The target is the coil containing protein from an unclassified Caudoviricetes virus.

Target sequence: MQQINHSENTTPIMYIGPKAIKRDTVTGFKPELRFVRNQPENVPYSVAQALLGFDCFVIATPESFEAAKKKEHEEAEAAEAAKKLAEEEALKELDKGDTVLEVDGESIDVGKFTSSQLATFVEAQDLEIQQKSQEKVGDFALRVRDTYRAKQVSE

Starting binder: SREEIEKALRIMFFMEIARQGIEYAEEGLDELSPRMLAMMKARGASKSELSLASEVFDRTKEDILEQKRQ

This is the structural model for those sequences.
Amino acid sequence: MQQINHSENTTPIMYIGPKAIKRDTVTGFKPELRFVRNQPENVPYSVAQALLGFDCFVIATPESFEAAKKKEHEEAEAAEAAKKLAEEEALKELDKGDTVLEVDGESIDVGKFTSSQLATFVEAQDLEIQQKSQEKVGDFALRVRDTYRAKQVSE
Amino acid sequence: SREEIEKALRIMFFMEIARQGIEYAEEGLDELSPRMLAMMKARGASKSELSLASEVFDRTKEDILEQKRQ
């Protein structure tokens, strides 16, 4: 809690900008005032007048506090959703990226094969699968990869 | 004390900004300082008092503009 002279009139204000902690580098108040984002603080009237000149400070009222907390909550939910989506996309890319097989001591990347090349590989390795109607070549390549790997383990 | 006088001058500068509705921008702040110094001189401020006030007002302006850049 910041030290304020109790004999002075005070005004509740709140920092609503993007920083977690905003330093008062303007008023000359000692010790230096620090504002936690979206947290009301009672400051002397002269300090409030100086800081309210900046867009990132507002008078703290039940309304402005509720708005600031709602915005903070919405920002947290959006950040979590974006993180979850990014993690899901990264896992999909990792799974798709491993399409290299070791065949007779050589590395081949079936993910780069055309449908015709995949069909040739399937026949050559006796995998007994076929590309389905409307199946994308990339999806078939993954099935070929998985079938080949499963056959190698059983043998 | 000198520190208390400087604090009072800084407060006076902020209160006048608020009273006149001056935005936190270099142009408006530059115009305010000489008007306040002229008023202080008209009310009998000494040369040393005006010098100190000029220094405090200039420093306060710079602090405002620096915080606005952050």

All the structures and effects described here are computational predictions, judged at the binding interface rather than measured.

## Step 1: Position 30

The binder's Asp30, in the second helix, has no lasting contact with the target. What does Asp30→Ser do?

The replacement is predicted to leave stability about the same, so the starting design remains the template for the next step. Serine makes no steady contact either, which probably explains why losing the charge matters so little.

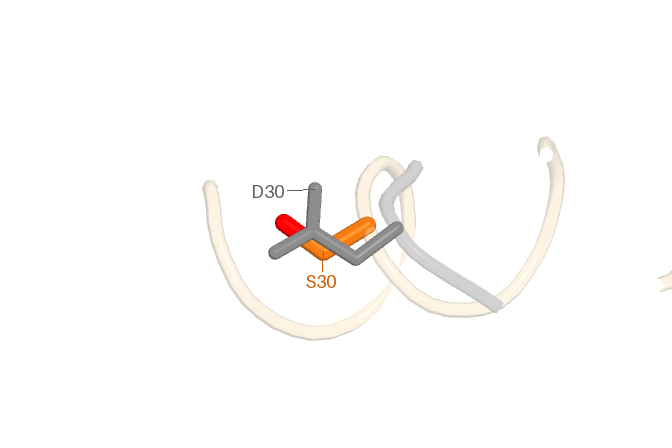
Asp30→Ser, with no target residue near enough to draw; in the close-ups the old side chain is gray, the new one orange and target residues blue. Only one of the repeated predictions is pictured each time, with dashes for its possible hydrogen bonds; the text counts only contacts that most of the models share.

## Step 2: Position 48

Ser48, in the binder's third helix, also lacks a steady target partner. Alanine generally favors helices, so does Ser48→Ala matter?

It is expected neither to help nor to hurt, and the template stays. Alanine is likewise out of contact. The binder's Met15 lets go of target Tyr45, apparently at little cost.

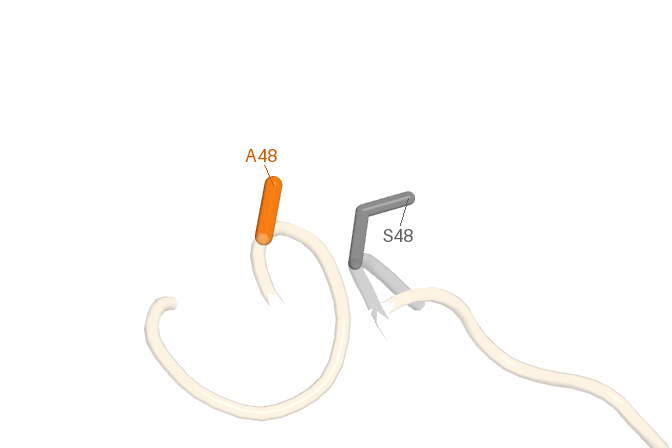
Ser48→Ala, with no target residue close enough to show.

## Step 3: Position 14

Phe14, in the binder's first helix, rests against target Val26 and Ala50. How does Phe14→Met fare?

This replacement is predicted to destabilize the complex and is dropped. Methionine reaches the same partners, so the contacts alone do not explain the loss. A flexible chain may fill the space less well than a flat, rigid ring.

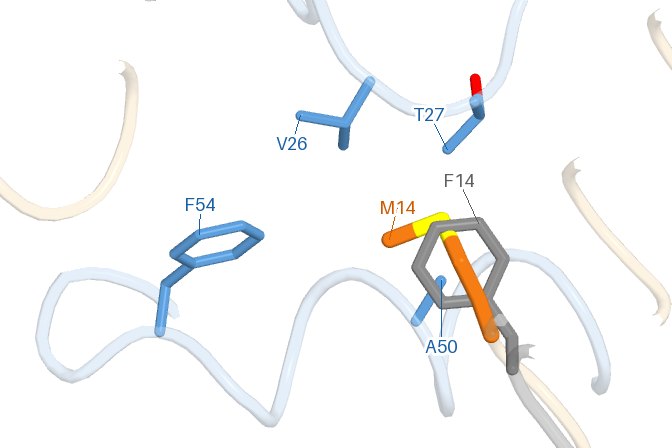
Phe14→Met beside target Val26, Thr27, Ala50 and Phe54.

## Step 4: A hydroxyl at 14

What if the binder's ring against target Val26 and Ala50 gains a hydroxyl, through Phe14→Tyr?

That is expected to hurt badly, and phenylalanine stays. The binder no longer has a reliable modelled placement. The hydroxyl may be crowded or lack a hydrogen-bond partner in this nonpolar spot.

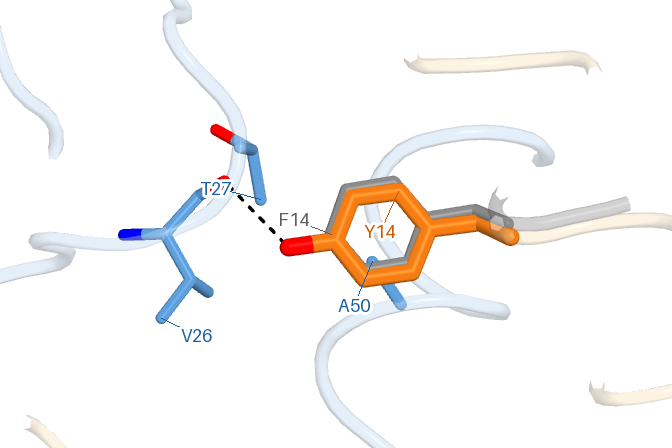
Phe14→Tyr with target Val26, Thr27 and Ala50.

## Step 5: Position 24

From a binder loop, Tyr24 hydrogen-bonds to the backbone of target Ala50 and lies against target Gly53 and Phe54. Arginine can also donate hydrogen bonds, so what follows from Tyr24→Arg?

The complex is predicted to be strongly destabilized, and the template is unchanged. No convincing bound arrangement emerges. Glycine leaves a flat patch on the target helix, which a ring probably covers better than a charged, flexible chain.

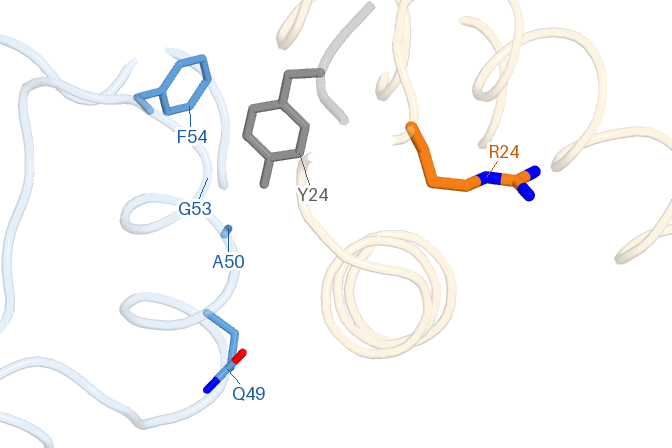
Tyr24→Arg, overlaid on the earlier design's pose, with target Gln49, Ala50, Gly53 and Phe54.

## Step 6: Position 70

The binder's last residue, Gln70, just grazes target Lys19 and Lys22. What happens with Gln70→Phe?

A large destabilization is predicted, so glutamine stays. The binder's position becomes uncertain. A nonpolar ring may suit these charged neighbors poorly, though such faint original contacts hardly explain so large an effect.

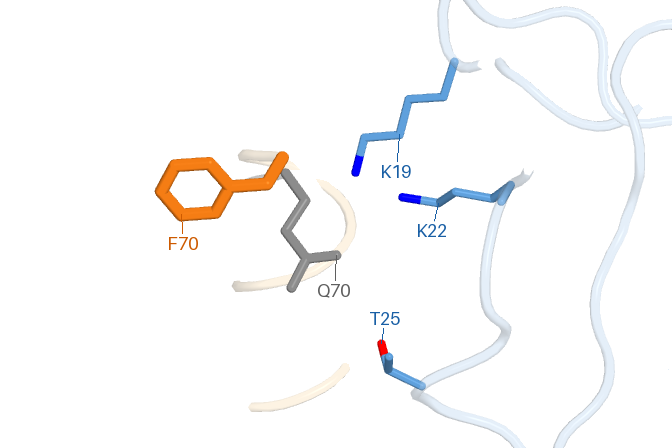
Gln70→Phe near target Lys19, Lys22 and Thr25.

## Step 7: Position 68

Lys68, in the binder's third helix, only brushes target Phe54. How does a hydrophobic side chain do here, with Lys68→Ile?

It is expected to hurt and is set aside. Isoleucine does settle against Phe54, and binder Tyr24 gains packing with target Ala50, while binder Met15 loses target Tyr45. The contacts give no clear explanation, but the branched side chain may fit the helix end poorly.

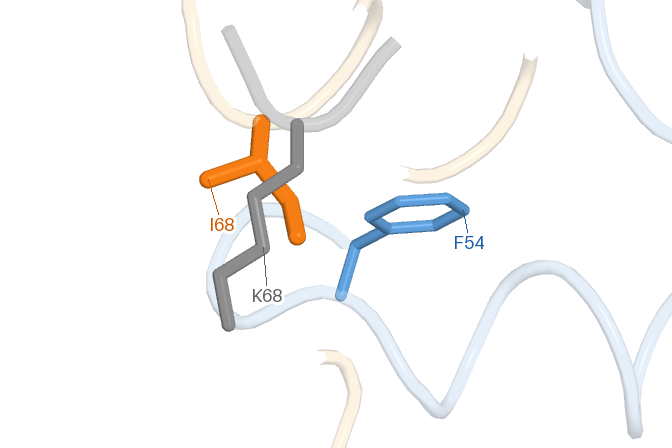
Lys68→Ile next to target Phe54.

## Step 8: Methionine at 70

Return to binder Gln70, at the fringe of target Lys19 and Lys22. What does the slimmer side chain of Gln70→Met bring?

It is predicted to destabilize the complex, though less than phenylalanine, and is not kept. Methionine only skims the same lysines, and binder Met15 again loses target Tyr45. Both results suggest that this terminus prefers a polar residue.

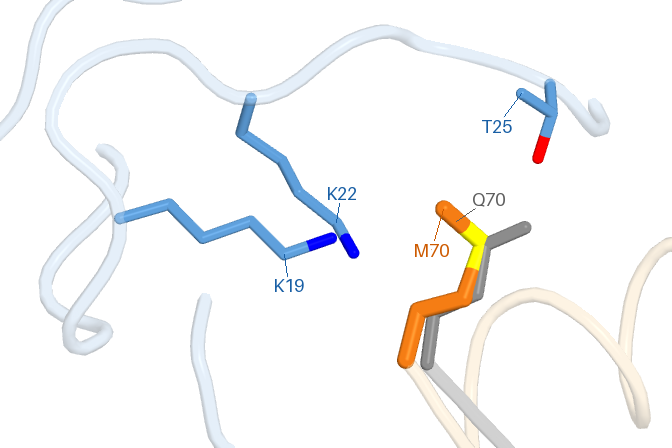
Gln70→Met near target Lys19, Lys22 and Thr25.

## Step 9: An amide at 24

Binder Tyr24 offers a hydrogen bond to target Ala50 and a ring to Gly53 and Phe54. Can an uncharged donor take over, through Tyr24→Gln?

This is expected to hurt severely, so tyrosine remains. As with arginine, the binding geometry cannot be predicted with confidence. Charge alone therefore seems not to be the trouble, and the missing ring is the likelier cause.

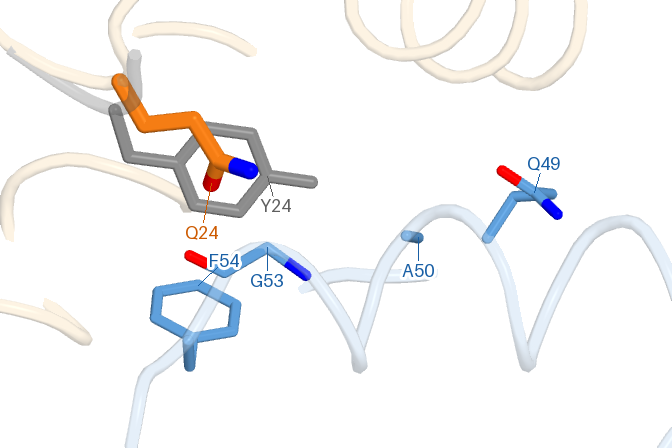
Tyr24→Gln, superimposed on the earlier design's pose, with target Gln49, Ala50, Gly53 and Phe54.

## Step 10: Position 7

Lys7, in the binder's first helix, holds no steady contact with the target. Does Lys7→Arg, which keeps the charge, make a difference?

It is predicted to stabilize the complex, and this variant becomes the template. Arginine lightly touches target Gly28 and Lys30, while binder Met15 loses target Gln49. Reaching the target loop may contribute, but such faint contacts leave the reason uncertain.

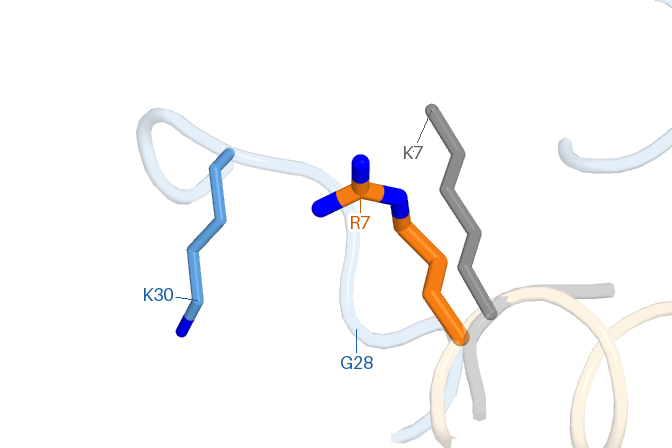
Lys7→Arg with target Gly28 and Lys30.

## Step 11: Position 18

Ala18, in the binder's first helix, is just within reach of target Gln49. What comes of the much larger side chain in Ala18→Tyr?

The replacement is expected to hurt greatly and is discarded. Tyrosine presses against Gln49, but binder Met15 loses both target Tyr45 and Ser46. The ring may wedge this part of the helix away from the target.

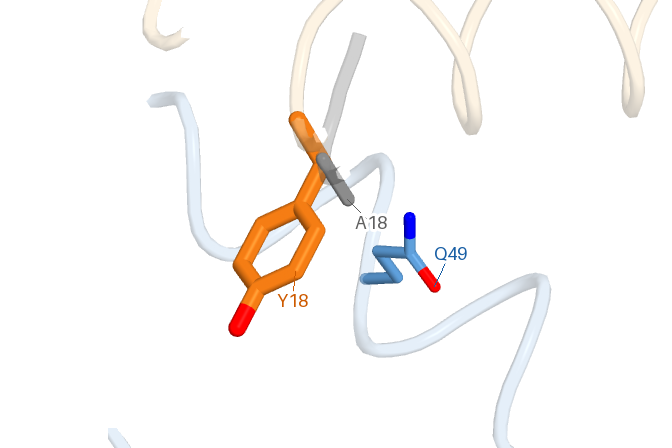
Ala18→Tyr beside target Gln49.

## Step 12: Position 64

Ile64, in the binder's third helix, sits against target Phe54. How does the interface respond to Ile64→Arg?

Severe destabilization is predicted, and isoleucine is retained. The variant has no dependable docked arrangement. Arginine probably gives up snug hydrophobic contact and brings a charge into nonpolar surroundings.

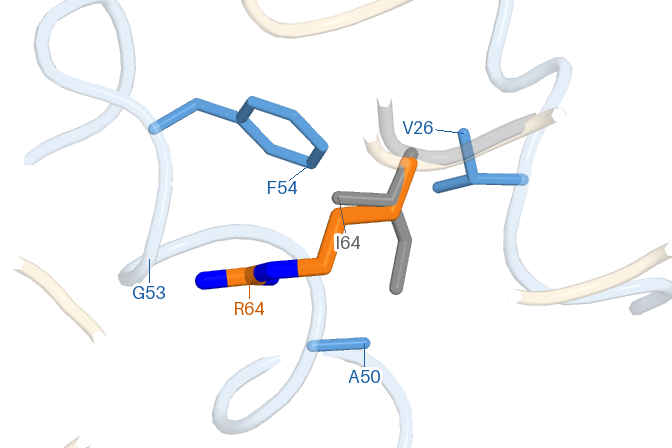
Ile64→Arg, laid over the earlier design's pose, with target Val26, Ala50, Gly53 and Phe54.

## Step 13: Valine at 7

The template's Arg7 grazes target Gly28 and Lys30. What happens when Arg7→Val removes both length and charge?

Little change in stability is predicted, so the template keeps arginine. Valine still brushes Gly28, though not Lys30. The gain in step 10 thus seems to need neither a positive charge nor a long side chain.

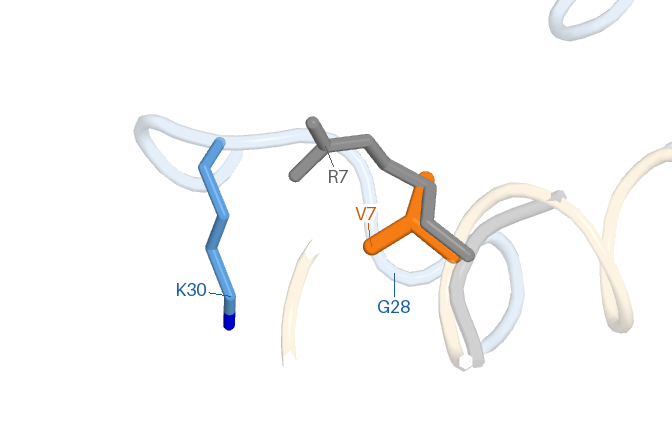
Arg7→Val with target Gly28 and Lys30.

## Step 14: Position 14 revisited

Binder Phe14 still rests on target Val26 and Ala50. With Arg7 now in the template, what does Phe14→Met do?

Once more it is expected to hurt, and it is left out. Methionine keeps both partners and adds target Thr27. Binder Gln67 also gains a hydrogen bond to the backbone of target Thr25, and binder Lys68 closes on target Phe54. These additions apparently cannot make up for the ring's fit.

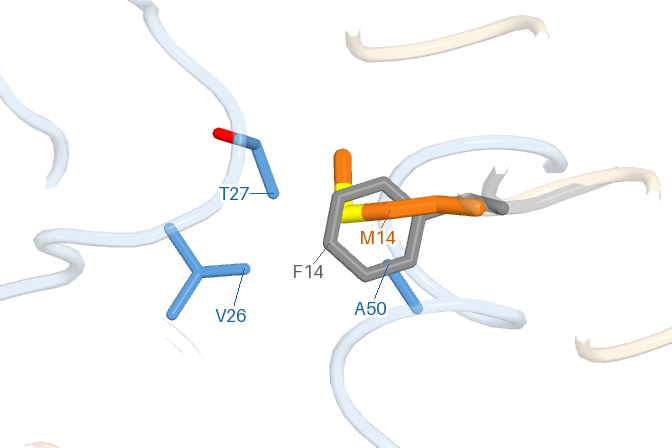
Phe14→Met among target Val26, Thr27 and Ala50.

## Step 15: Position 17

Ile17, in the binder's first helix, has no persistent target contact. What does its isomer do, in Ile17→Leu?

The replacement is predicted to stabilize the complex and joins Arg7 in the template. Leucine makes no steady contact itself, but binder Arg10 now leans on target Val26, and binder Met15 regains target Gln49. The effect is probably indirect: leucine favors helices more than isoleucine and may seat its neighbors better.

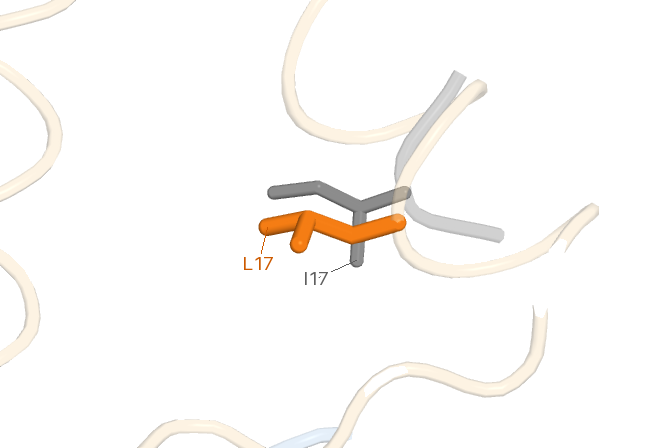
Ile17→Leu, with no target residue near enough to appear.

## Step 16: Position 67

Gln67, in the binder's third helix, lies against target Lys22, Val26 and Phe54 and hydrogen-bonds to target Thr25. What is the result of giving up its amide, with Gln67→Met?

It is expected to help, and Met67 is carried into the template. The bond to Thr25 goes, but methionine keeps the other partners, reaches target Phe57 and forms a hydrogen bond to Lys22 through its own backbone. A flexible nonpolar chain probably suits this largely hydrophobic recess better than an amide.

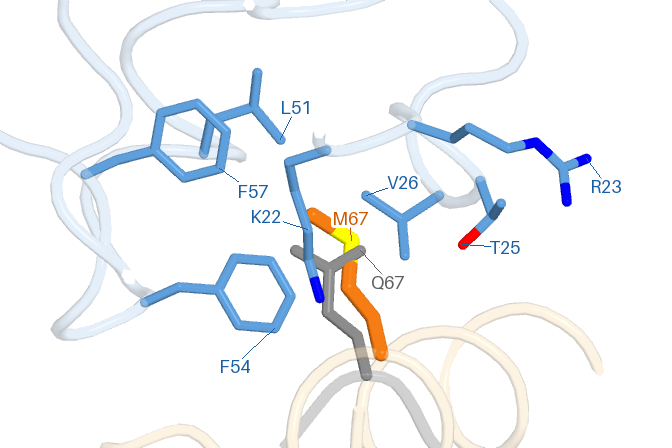
Gln67→Met with target Lys22, Arg23, Thr25, Val26, Leu51, Phe54 and Phe57.

## Step 17: Position 34

Pro34, in the binder's second helix, makes no lasting target contact. Does freeing its backbone with Pro34→Ala have an effect?

The predicted stability hardly moves, and proline stays. Alanine does not engage the target either, so any local change probably fails to reach the interface.

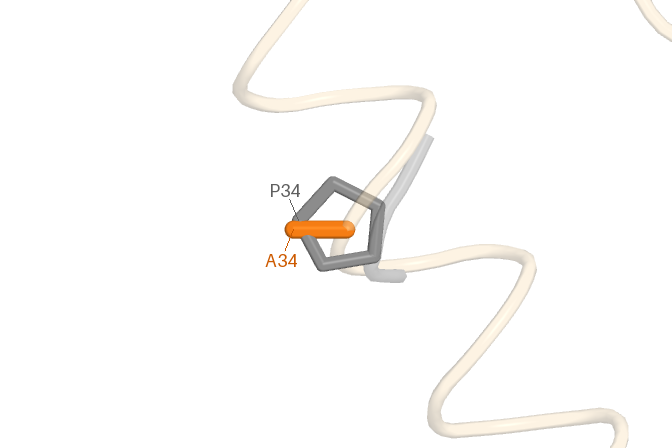
Pro34→Ala, with no target residue within drawing range.

## Step 18: Position 25

Ala25 follows Tyr24 in the binder's loop but has no steady target partner. What does Ala25→Thr do?

It is expected to be roughly neutral, and the template stands. Threonine finds no steady partner either, so the loop seems to tolerate the extra bulk here.

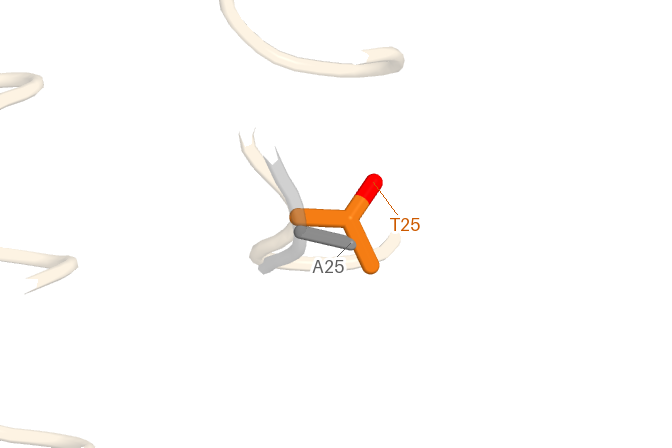
Ala25→Thr, with no target residue close enough to include.

## What this target wants

The best design overall carries Lys7→Arg + Ile17→Leu + Gln67→Met. It is predicted to form a much more stable complex than the starting binder, with a confidently modelled interface.

Final binder: SREEIERALRIMFFMELARQGIEYAEEGLDELSPRMLAMMKARGASKSELSLASEVFDRTKEDILEMKRQ

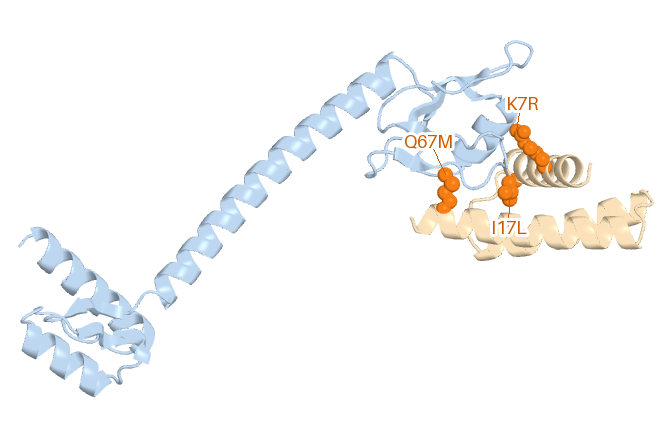
The final complex, with the target pale blue, the binder pale orange and the side chains that differ from the start as orange spheres.

The predictions favor close, mostly nonpolar coverage of target Val26, Ala50, Gly53, Phe54 and Phe57. On the binder, that means phenylalanine at 14, tyrosine at 24 for its ring and its hydrogen bond to the target backbone, a hydrophobic residue such as isoleucine at 64, and methionine at 67.

Around this core, binder Arg10 hydrogen-bonds to the backbone of target Val26, Asp63 lies against that same valine, Met15 meets target Ser46 and Gln49, and Lys68 rests on target Phe54. Of these, only Lys68 is tested, and it does better than isoleucine. Leucine is favored at binder position 17, arginine and valine do about equally well at 7, and the replacements tried at 25, 30, 34 and 48 matter little.

The predictions argue against methionine or tyrosine at 14, flexible polar chains at 24, a bulky ring at 18, arginine at 64 and hydrophobic residues at 70. They also caution against judging a replacement by the contacts it adds, since a close fit at the core appears to matter more.